Side-chain changes in a minibinder against methionyl-tRNA formyltransferase

Target, from Heliobacterium modesticaldum: MRLVFMGTPDFAVPTLEAIVAAGHEVALVVTRPDRPRGRGQKPQPSPVKEAALRLGLPVDHPACLDNEFVQKLKDLGVEAGVVVAFGRILPPRLLDAFPQRWINVHASLLPKYRGAAPIHRAVIDGEKETGITTMLMSEGLDEGDMLLKRSLAIGPDDTTGQVHDALAELGARLLVETLAAMEAGRLQPQPQDGSQASYAPMLARADEQVDWSAPAEAVHNRVRGMNPWPGAFTMDEGKILKILRGRLRHEGLPLPDPTGSAAHPGEILQIVGDEVAVATGAGVYWLSEVRPAGGKTMTAGAYARGRRIGPGFRFG

Starting binder, 66 residues: MRRYYYFDGYEKERRGDEIEYTATFRDDDDDEPVTGTEYADADTDDDVNERAFLYYVFQYLYFDLN

A model of the two together, with the target as the first chain:
């Protein structure tokens, strides 16, 4: 099949590679322009542009998805479009030029987790599974008819980064299957049941802060859900402390009473080697890796020793 | 040193037929901001444009910047 591919970040790269490996012809790769970003604001190519150049594919960065761009795709003989984490709305003039031919790879089991942050939100919410949905693009964000789905288990200690990488590979395979079904005329688009929809809004700064009054399991889901990025945090006397890793259980050790008459949420209960037990609203969360403001990643135990804090100290 | 950028707001400015959105991102350990820019059609409703822009902001922050 002769395709246009639209995508930008690392998440989209496995899908571009899989399309080429499956023998499809990618007539054009569309990605964001090389715009100033990062420190120093130097132009940088996107991961998709880098992959396209390695694969010997033509690249474009149209400022506007206008009628001239639509005509360019027609002149190239494009039959369908694949969109993965592209970050731009496709206007009606583009969607209608190739009706029922715009396939998006979404990192949730739609209609659950529509929106910008489906991977983070599934992990933070403690979901036991997630997946990939391929769908037809529509004017509404993540509301188009579903084509194929495939689930992926989320383990109790999986991080968002681990789930992200697994979903990128699963999405690549499912998209190739979706294209094969399209070529065979076997796609049966299924409308989403909007009454079953849930939303995965963009992460805000407040979402990154640990709520010690929550149960320990919810604290764990936030810590692992923000790993490796953006990093959950707490406050140590007004200064940011990133909490990069922790765990619910400290096998073989007596636990302090996490809800004893004196324990407050966020209070250090015990320090055992490299780990620090912290009281929550229900249960104990053990910190193992932290990063203080202006410092390097270190064990929670080393941090507590260097700060000279221990049982009775309260993170806030 | 590993960076942990977060979104610190945006500005918009009409530029003819387009609206220029400029997002600011910051790292807790560094006061120098990083910016990202995207354009929207000035004829599209503001709330539609803002939702699309916040989708772009998350994609840029999560997949590109970090």
């Amino acid at each position: 099949m002769r395709l246009v591919f639209m995508g930008t970040p690392d998440f989209a790269v496995p899908t571009l590679e899989a399309i080429v490996a499956a023998g499809h012809e990618v007539a054009l790769v569309v990605t964001r322009p090389d715009r100033p970003r990062g420190r120093g604001q130097k132009p940088q190519p996107s991961p998709v542009k880098e992959a396209a150049l390695r694969l010997g594919l033509p690249v474009d960065h149209p400022a506007c998805l206008d009628n001239e761009f639509v005509q360019k795709l027609k002149d190239l003989g494009v039959e369908a479009g694949v969109v993965v984490a592209f970050g731009r709305i496709l206007p009606p003039r583009l969607l209608d030029a190739f009706p029922q031919r715009w396939i998006n790879v979404h990192a949730s089991l739609l209609p659950k987790y529509r929106g910008a942050a489906p991977i983070h939100r599934a992990v933070i919410d403690g979901e036991k599974e997630t997946g990939i949905t391929t769908m037809l693009m529509s004017e509404g964000l993540d509301e188009g008819d579903m084509l194929l789905k495939r689930s992926l288990a989320i383990g109790p200690d999986d991080t968002t980064g681990q789930v992200h990488d697994a979903l990128a590979e699963l999405g690549a395979r499912l998209l190739v299957e979706t294209l094969a079904a399209m070529e065979a005329g076997r796609l049966q688009p299924q409308p989403q049941d909007g009454s079953q929809a849930s939303y995965a809004p963009m992460l805000a700064r407040a979402d990154e802060q640990v709520d010690w009054s929550a149960p320990a399991e919810a604290v764990h889901n936030r810590v692992r859900g923000m790993n490796p990025w953006p990093g959950a945090f707490t406050m140590d006397e007004g200064k940011i402390l990133k909490i990069l890793r922790g765990r619910l259980r400290h096998e073989g050790l007596p636990l302090p009473d996490p809800t004893g008459s004196a324990a407050h949420p966020g209070e250090i209960l015990q320090i055992v080697g490299d780990e620090v037990a912290v009281a929550t609203g229900a249960g104990v969360y053990w910190l193992s890796e932290v990063r203080p403001a202006g410092g390097k990643t270190m064990t929670a135990g080393a941090y507590a020793r260097g700060r000279r804090i221990g049982p009775g100290f309260r993170f806030g | 040193m590993r960076r942990y950028y977060y979104f610190d707001g945006y500005e918009k400015e009409r530029r003819g037929d387009e609206i220029e959105y400029t997002a600011t991102f910051r790292d807790d350990d560094d006061d120098e901001p990083v910016t990202g820019t995207e354009y929207a059609d000035a004829d599209t409703d503001d709330d539609v444009n803002e939702r699309a822009f916040l989708y772009y902001v998350f994609q840029y922050l999560y997949f590109d910047l970090n």

The binder's helix lies across target I89, A116, H120 and M202, and its far end reaches target H164, R32 and R37. Binder loops cover a neighboring basic patch, where Y4 rests against target P230 and L244 while D28 and D29 pair with target R205, K242 and R291.

All structures and effects on binding are computed estimates, presumably reasonable but never measured. Each variant is built on and compared with the parent, the best design so far.

Variant 1. Note re Y5R+Y60F: predicted affinity for the target stays about as it is. Binder loop residue Y5 only grazes target P230, and R5 finds no lasting partner. On the helix, Y60 brushes target R37 and G38, whereas F60 brushes R35. Neither position seems to contribute much in this parent, and the changes are not kept.

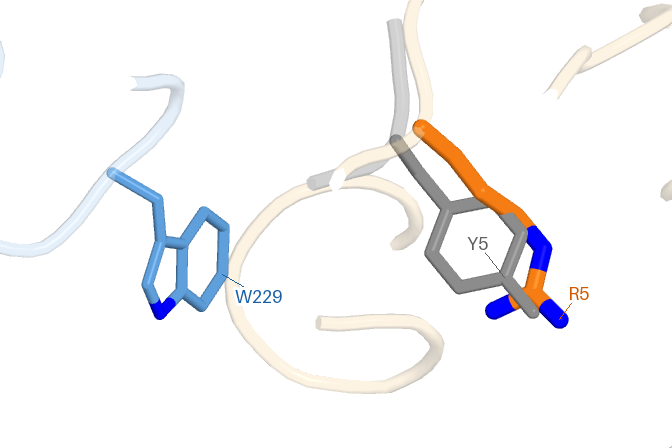
Y5R near target W229, with the old side chain gray, the new one orange and target residues blue. Throughout, dashed lines are the polar contacts of just the one model drawn; the description keeps to bonds found in a majority of the models.

Variant 2. V34T leaves the design a weaker binder in the prediction. V34, on the binder's third strand, sits against target G38; with threonine, the binder cannot be placed reliably. The side chains are similar in shape, so the cost may come from putting a hydroxyl where a methyl group made contact. V34 stays.

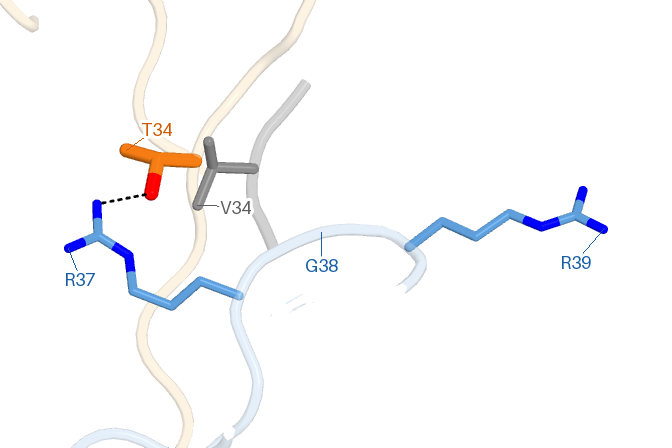
V34T with target R37, G38 and R39.

Variant 3. After Q59F, the binder is expected to gain affinity over the parent. Helix residue Q59 touches target A85, and F59 extends that contact to P9. A phenyl ring probably suits these nonpolar neighbors better than an amide does. Binder Y60 also picks up target T8, and binder Y62 gains contact with M202 and a hydrogen bond to E208. Q59F is carried forward.

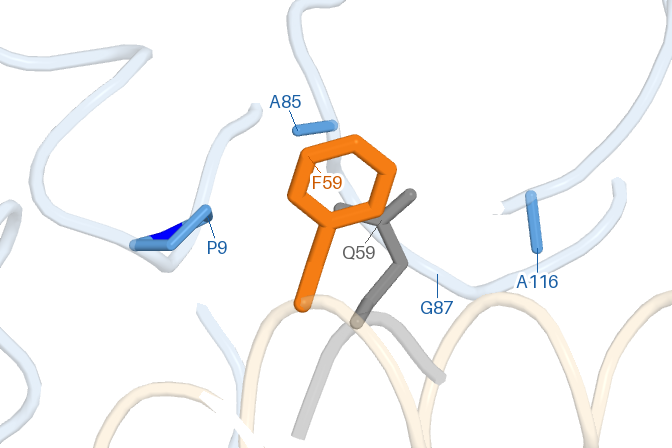
Q59F with target P9, A85, G87 and A116.

Variant 4. With Y55K in place, modelled binding is about the same as for the parent. Helix residue Y55 lies against target G115 and A116. Lysine keeps both, reaches L141 and forms a salt bridge with D142. Losses elsewhere, including the hydrogen bond from binder Y62 to target E208, may offset the new charge pair. The parent is unchanged.

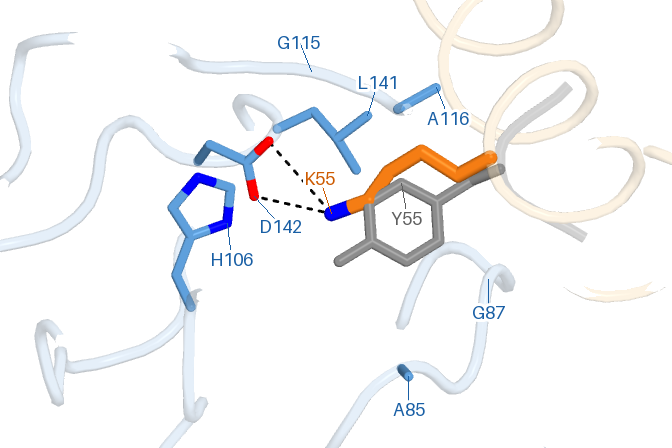
Y55K with target G115, A116, L141 and D142.

Variant 5. Y60F vs. the parent in predicted binding: a large advantage to the parent. Binder Y60 now rests on target T8, and removing its hydroxyl leaves no dependable bound arrangement. The same change is tolerated in variant 1, alongside Y5R and before Q59F, so its cost appears to depend on context. The T8 contact alone does not explain it. Y60 stays.

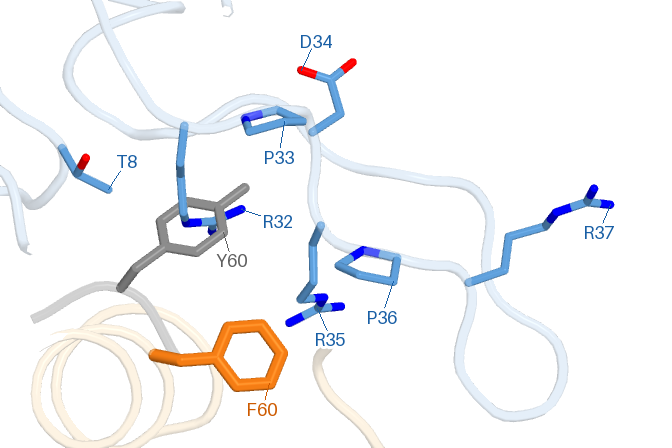
Y60F with target T8, R35, P36 and R37.

Variant 6. Note re L65I: predicted affinity falls sharply. L65, at the end of the binder's helix, has no persistent target contact, yet the complex becomes uncertain with isoleucine. The contacts offer no explanation, though a beta-branched residue may sit poorly in this helical turn. The change is dropped.

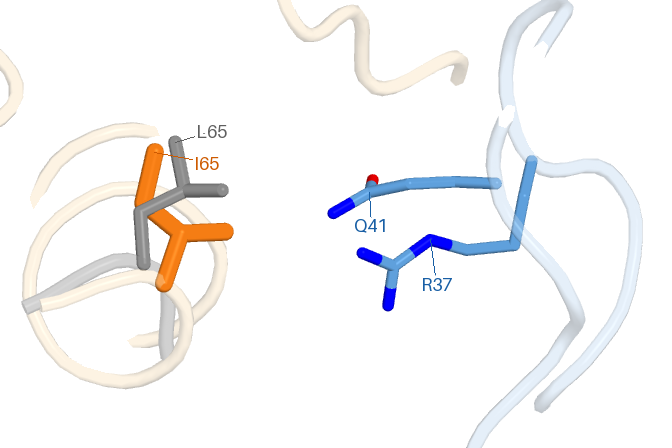
L65I with target R37 and Q41.

Variant 7. Y6Q leaves the design a much weaker binder, as computed. Y6, on the binder's first strand, lies against target R205, and the glutamine variant has no trustworthy placement. An aromatic face can stack on arginine, support that a flexible amide probably cannot match. Y6 stays.

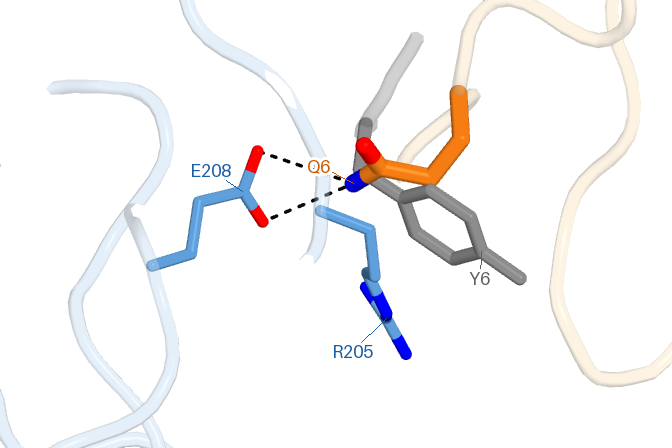
Y6Q with target R205 and E208.

Variant 8. After T35Y+R51L, the binder is predicted to lose affinity relative to the parent. Strand position 35 makes no sustained target contact with either residue, and helix position 51 touches target L141 as both arginine and leucine. These contacts do not account for the loss, and neither change can be blamed alone. Both are dropped.

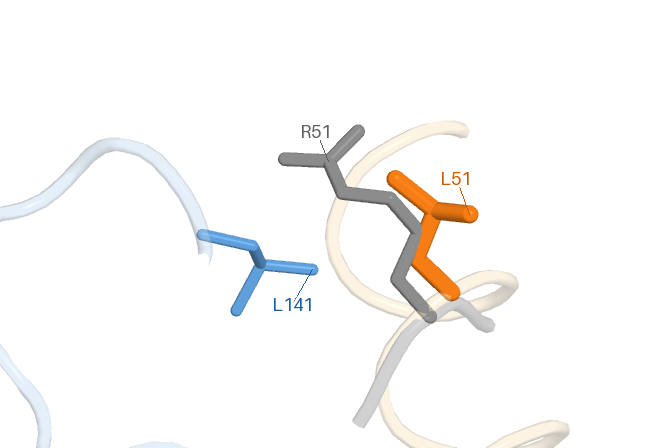
R51L with target L141.

Variant 9. With F58Y in place, predicted binding is stronger than for the parent. The ring at this helix position stays among target A116, A117, H120 and M202, while the added hydroxyl hydrogen-bonds to the backbone and side chain of H120. Satisfying polar groups within an otherwise largely nonpolar pocket likely explains the gain. Binder F59 also reaches target F11, and binder T44 meets I89, although binder Y62 loses its bond to E208. F58Y is carried forward.

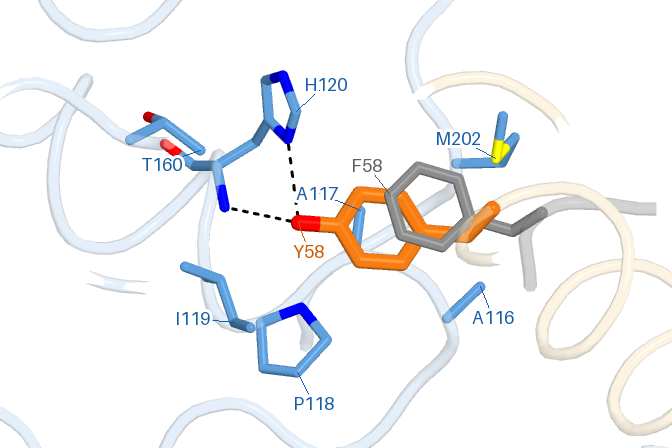
F58Y with target A116, A117, H120 and M202.

Variant 10. Y55K vs. the parent in modelled binding: advantage to the variant. Binder Y55 here touches target A85 and A116. K55 keeps A116, hydrogen-bonds to H106 and pairs with D142, while binder F59 gains target P118 and I119. Unlike in variant 4, the parent carries Y58 and has no bond from Y62 to target E208 to lose. That difference and the H106 bond may explain why lysine now helps. Y55K is carried forward.

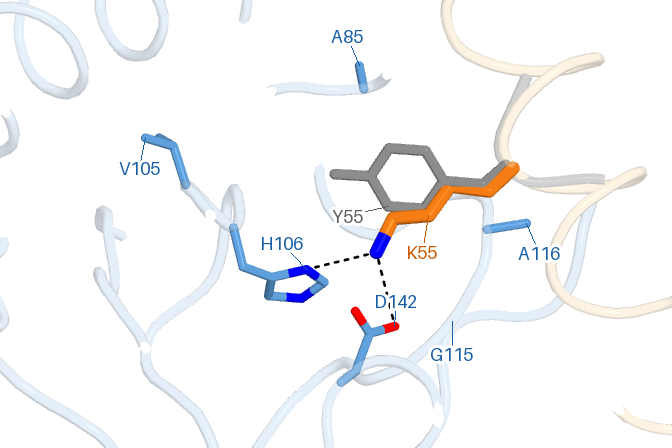
Y55K with target A85, H106, A116 and D142.

Variant 11. Note re F59I: computed affinity is greatly weakened. Binder F59 fills a pocket lined by target P9, F11, A85, P118 and I119. Isoleucine retains P9 and A85 and touches T8, but loses the rest. Hydrophobicity alone seems insufficient without the reach of the ring. F59 stays.

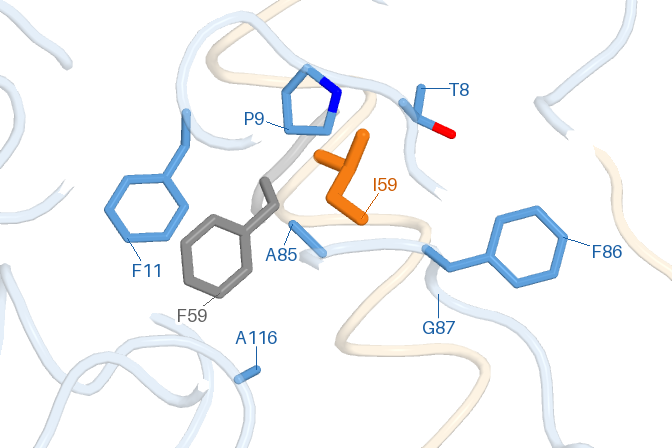
F59I with target T8, P9, F11 and A85.

Variant 12. Y6W leaves the design an about equally good binder in the prediction. Tryptophan lies against target R205 as tyrosine does. Taken with Y6Q, this suggests that the position needs an aromatic face but gains little from a larger one. The parent keeps Y6.

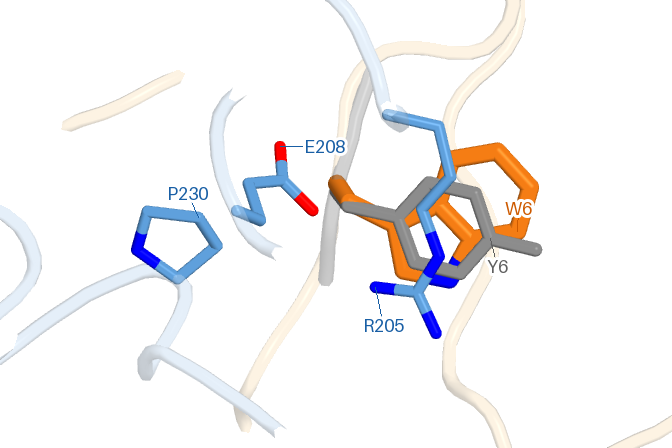
Y6W with target R205, E208 and P230.

Variant 13. After A52L, the binder is expected to show lower affinity than the parent. Helix residue A52 sits against target I89, and leucine reaches L141 as well. However, binder V48 loses target I89, and binder V34 loses G38. The extra bulk may prop the helix away from a surface that alanine lets it approach closely. A52 stays.

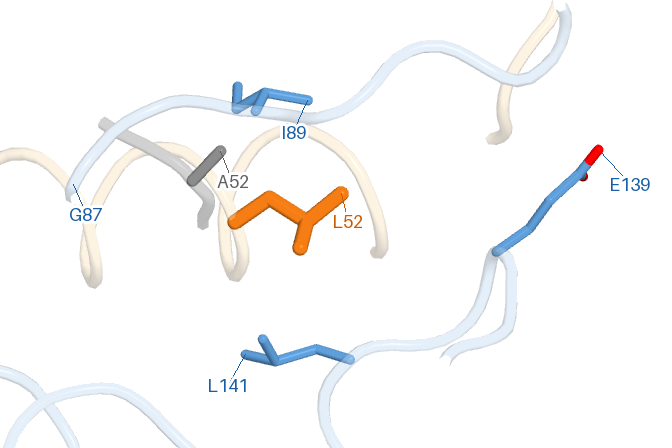
A52L with target I89 and L141.

Variant 14. With E38A+F63H in place, computed binding is stronger than for the parent. Binder strand residue E38 forms salt bridges with target R32 and R35, whereas alanine only skims R32. On the helix, F63 touches target H120 and H164, and H63 touches D10, H164 and W229. Histidine may suit the acidic D10 better, and binder D64 takes over pairing with target R35, perhaps making E38 dispensable. Neither change is tested alone, so the gain belongs to the pair. Both are carried forward.

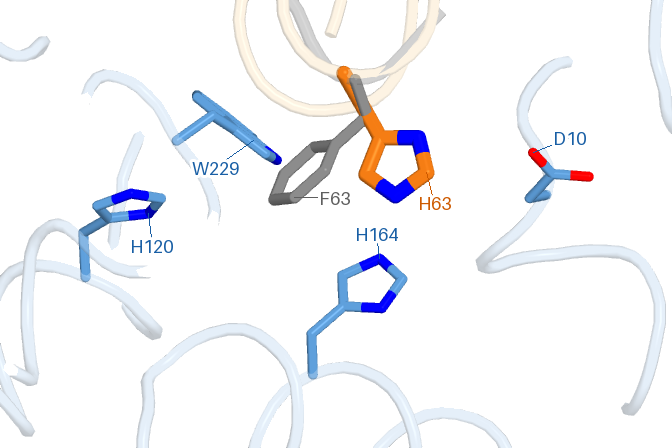
F63H with target D10, H120, H164 and W229.

Variant 15. L54E vs. the parent in predicted binding: the parent leads by a wide margin. Helix residue L54 rests on target M202, while glutamate hydrogen-bonds to Y199 instead. The binder shifts, its R2 losing a backbone hydrogen bond to target R291 and its Y4 leaving P230 and L244. A carboxylate is probably a poor partner for methionine, whose nonpolar contact seems to help hold the binder in register. L54 stays.

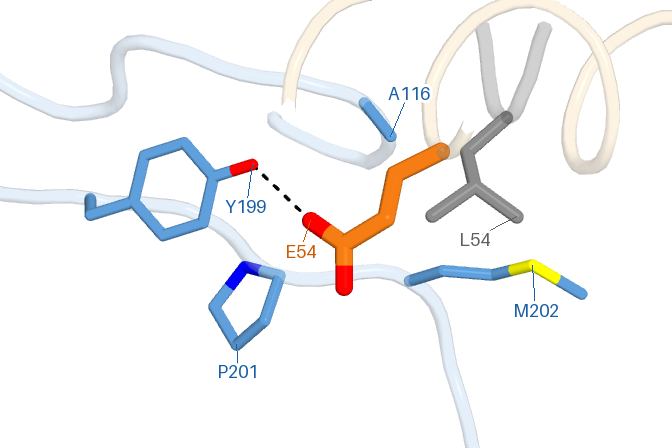
L54E with target Y199 and M202.

Variant 16. Note re T44S: predicted affinity drops steeply. Binder loop residue T44 leans on target I89, which serine scarcely reaches. Threonine's methyl group likely supplies this contact, though so small a difference does not fully explain so large a loss. T44 stays.

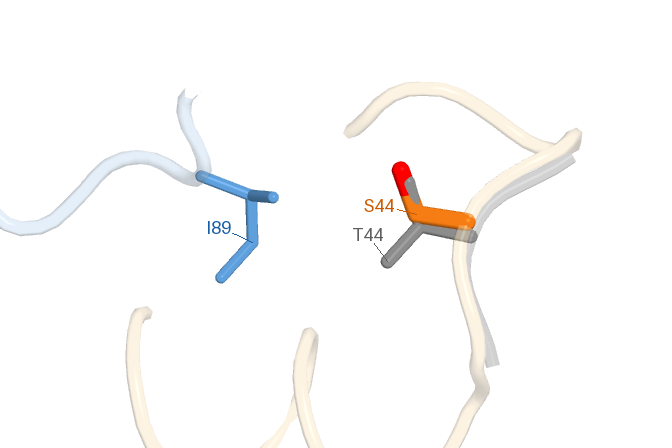
T44S with target I89.

The best design is variant 14, which carries E38A+Y55K+F58Y+Q59F+F63H. It is predicted to bind far better than the starting binder, with a confidently modelled interface.

Final binder: MRRYYYFDGYEKERRGDEIEYTATFRDDDDDEPVTGTAYADADTDDDVNERAFLKYVYFYLYHDLN

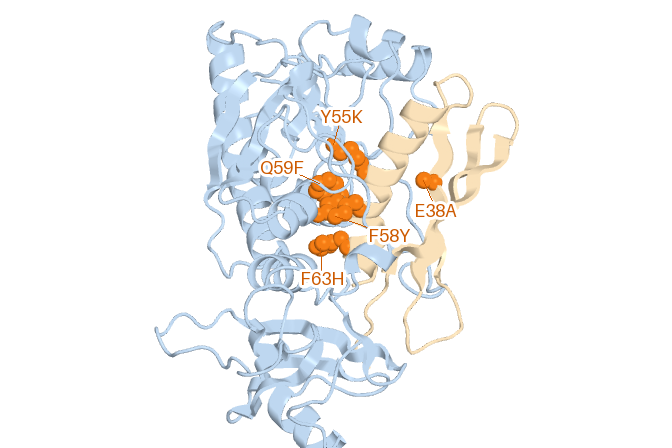
The whole final complex, with the target pale blue, the binder pale orange and side chains that differ from the start as orange spheres.

Against this target, the predictions favor a helix that combines aromatic packing with well-placed polar groups. Binder position 59 does best with phenylalanine reaching target F11, P118 and I119, and position 58 with tyrosine bonding to H120. With those in place, lysine is favored at 55, facing target H106 and D142. Binder H63 and A38 are favored as a pair.

Around this core, the predictions favor a nonpolar binder residue at 54 against target M202, a small one at 52 and threonine at 44 against I89, and an aromatic ring at 6 against R205. Binder Y4, D28 and D29 hold the basic patch in both the starting and final models, though no variant tests them. The changes to avoid, as modelled, are a charge at 54, extra bulk at 52 and loss of the ring at 6 or 59. Even conservative-looking swaps call for caution, since V34T, T44S, L65I and, once F59 is present, Y60F are all predicted to weaken binding.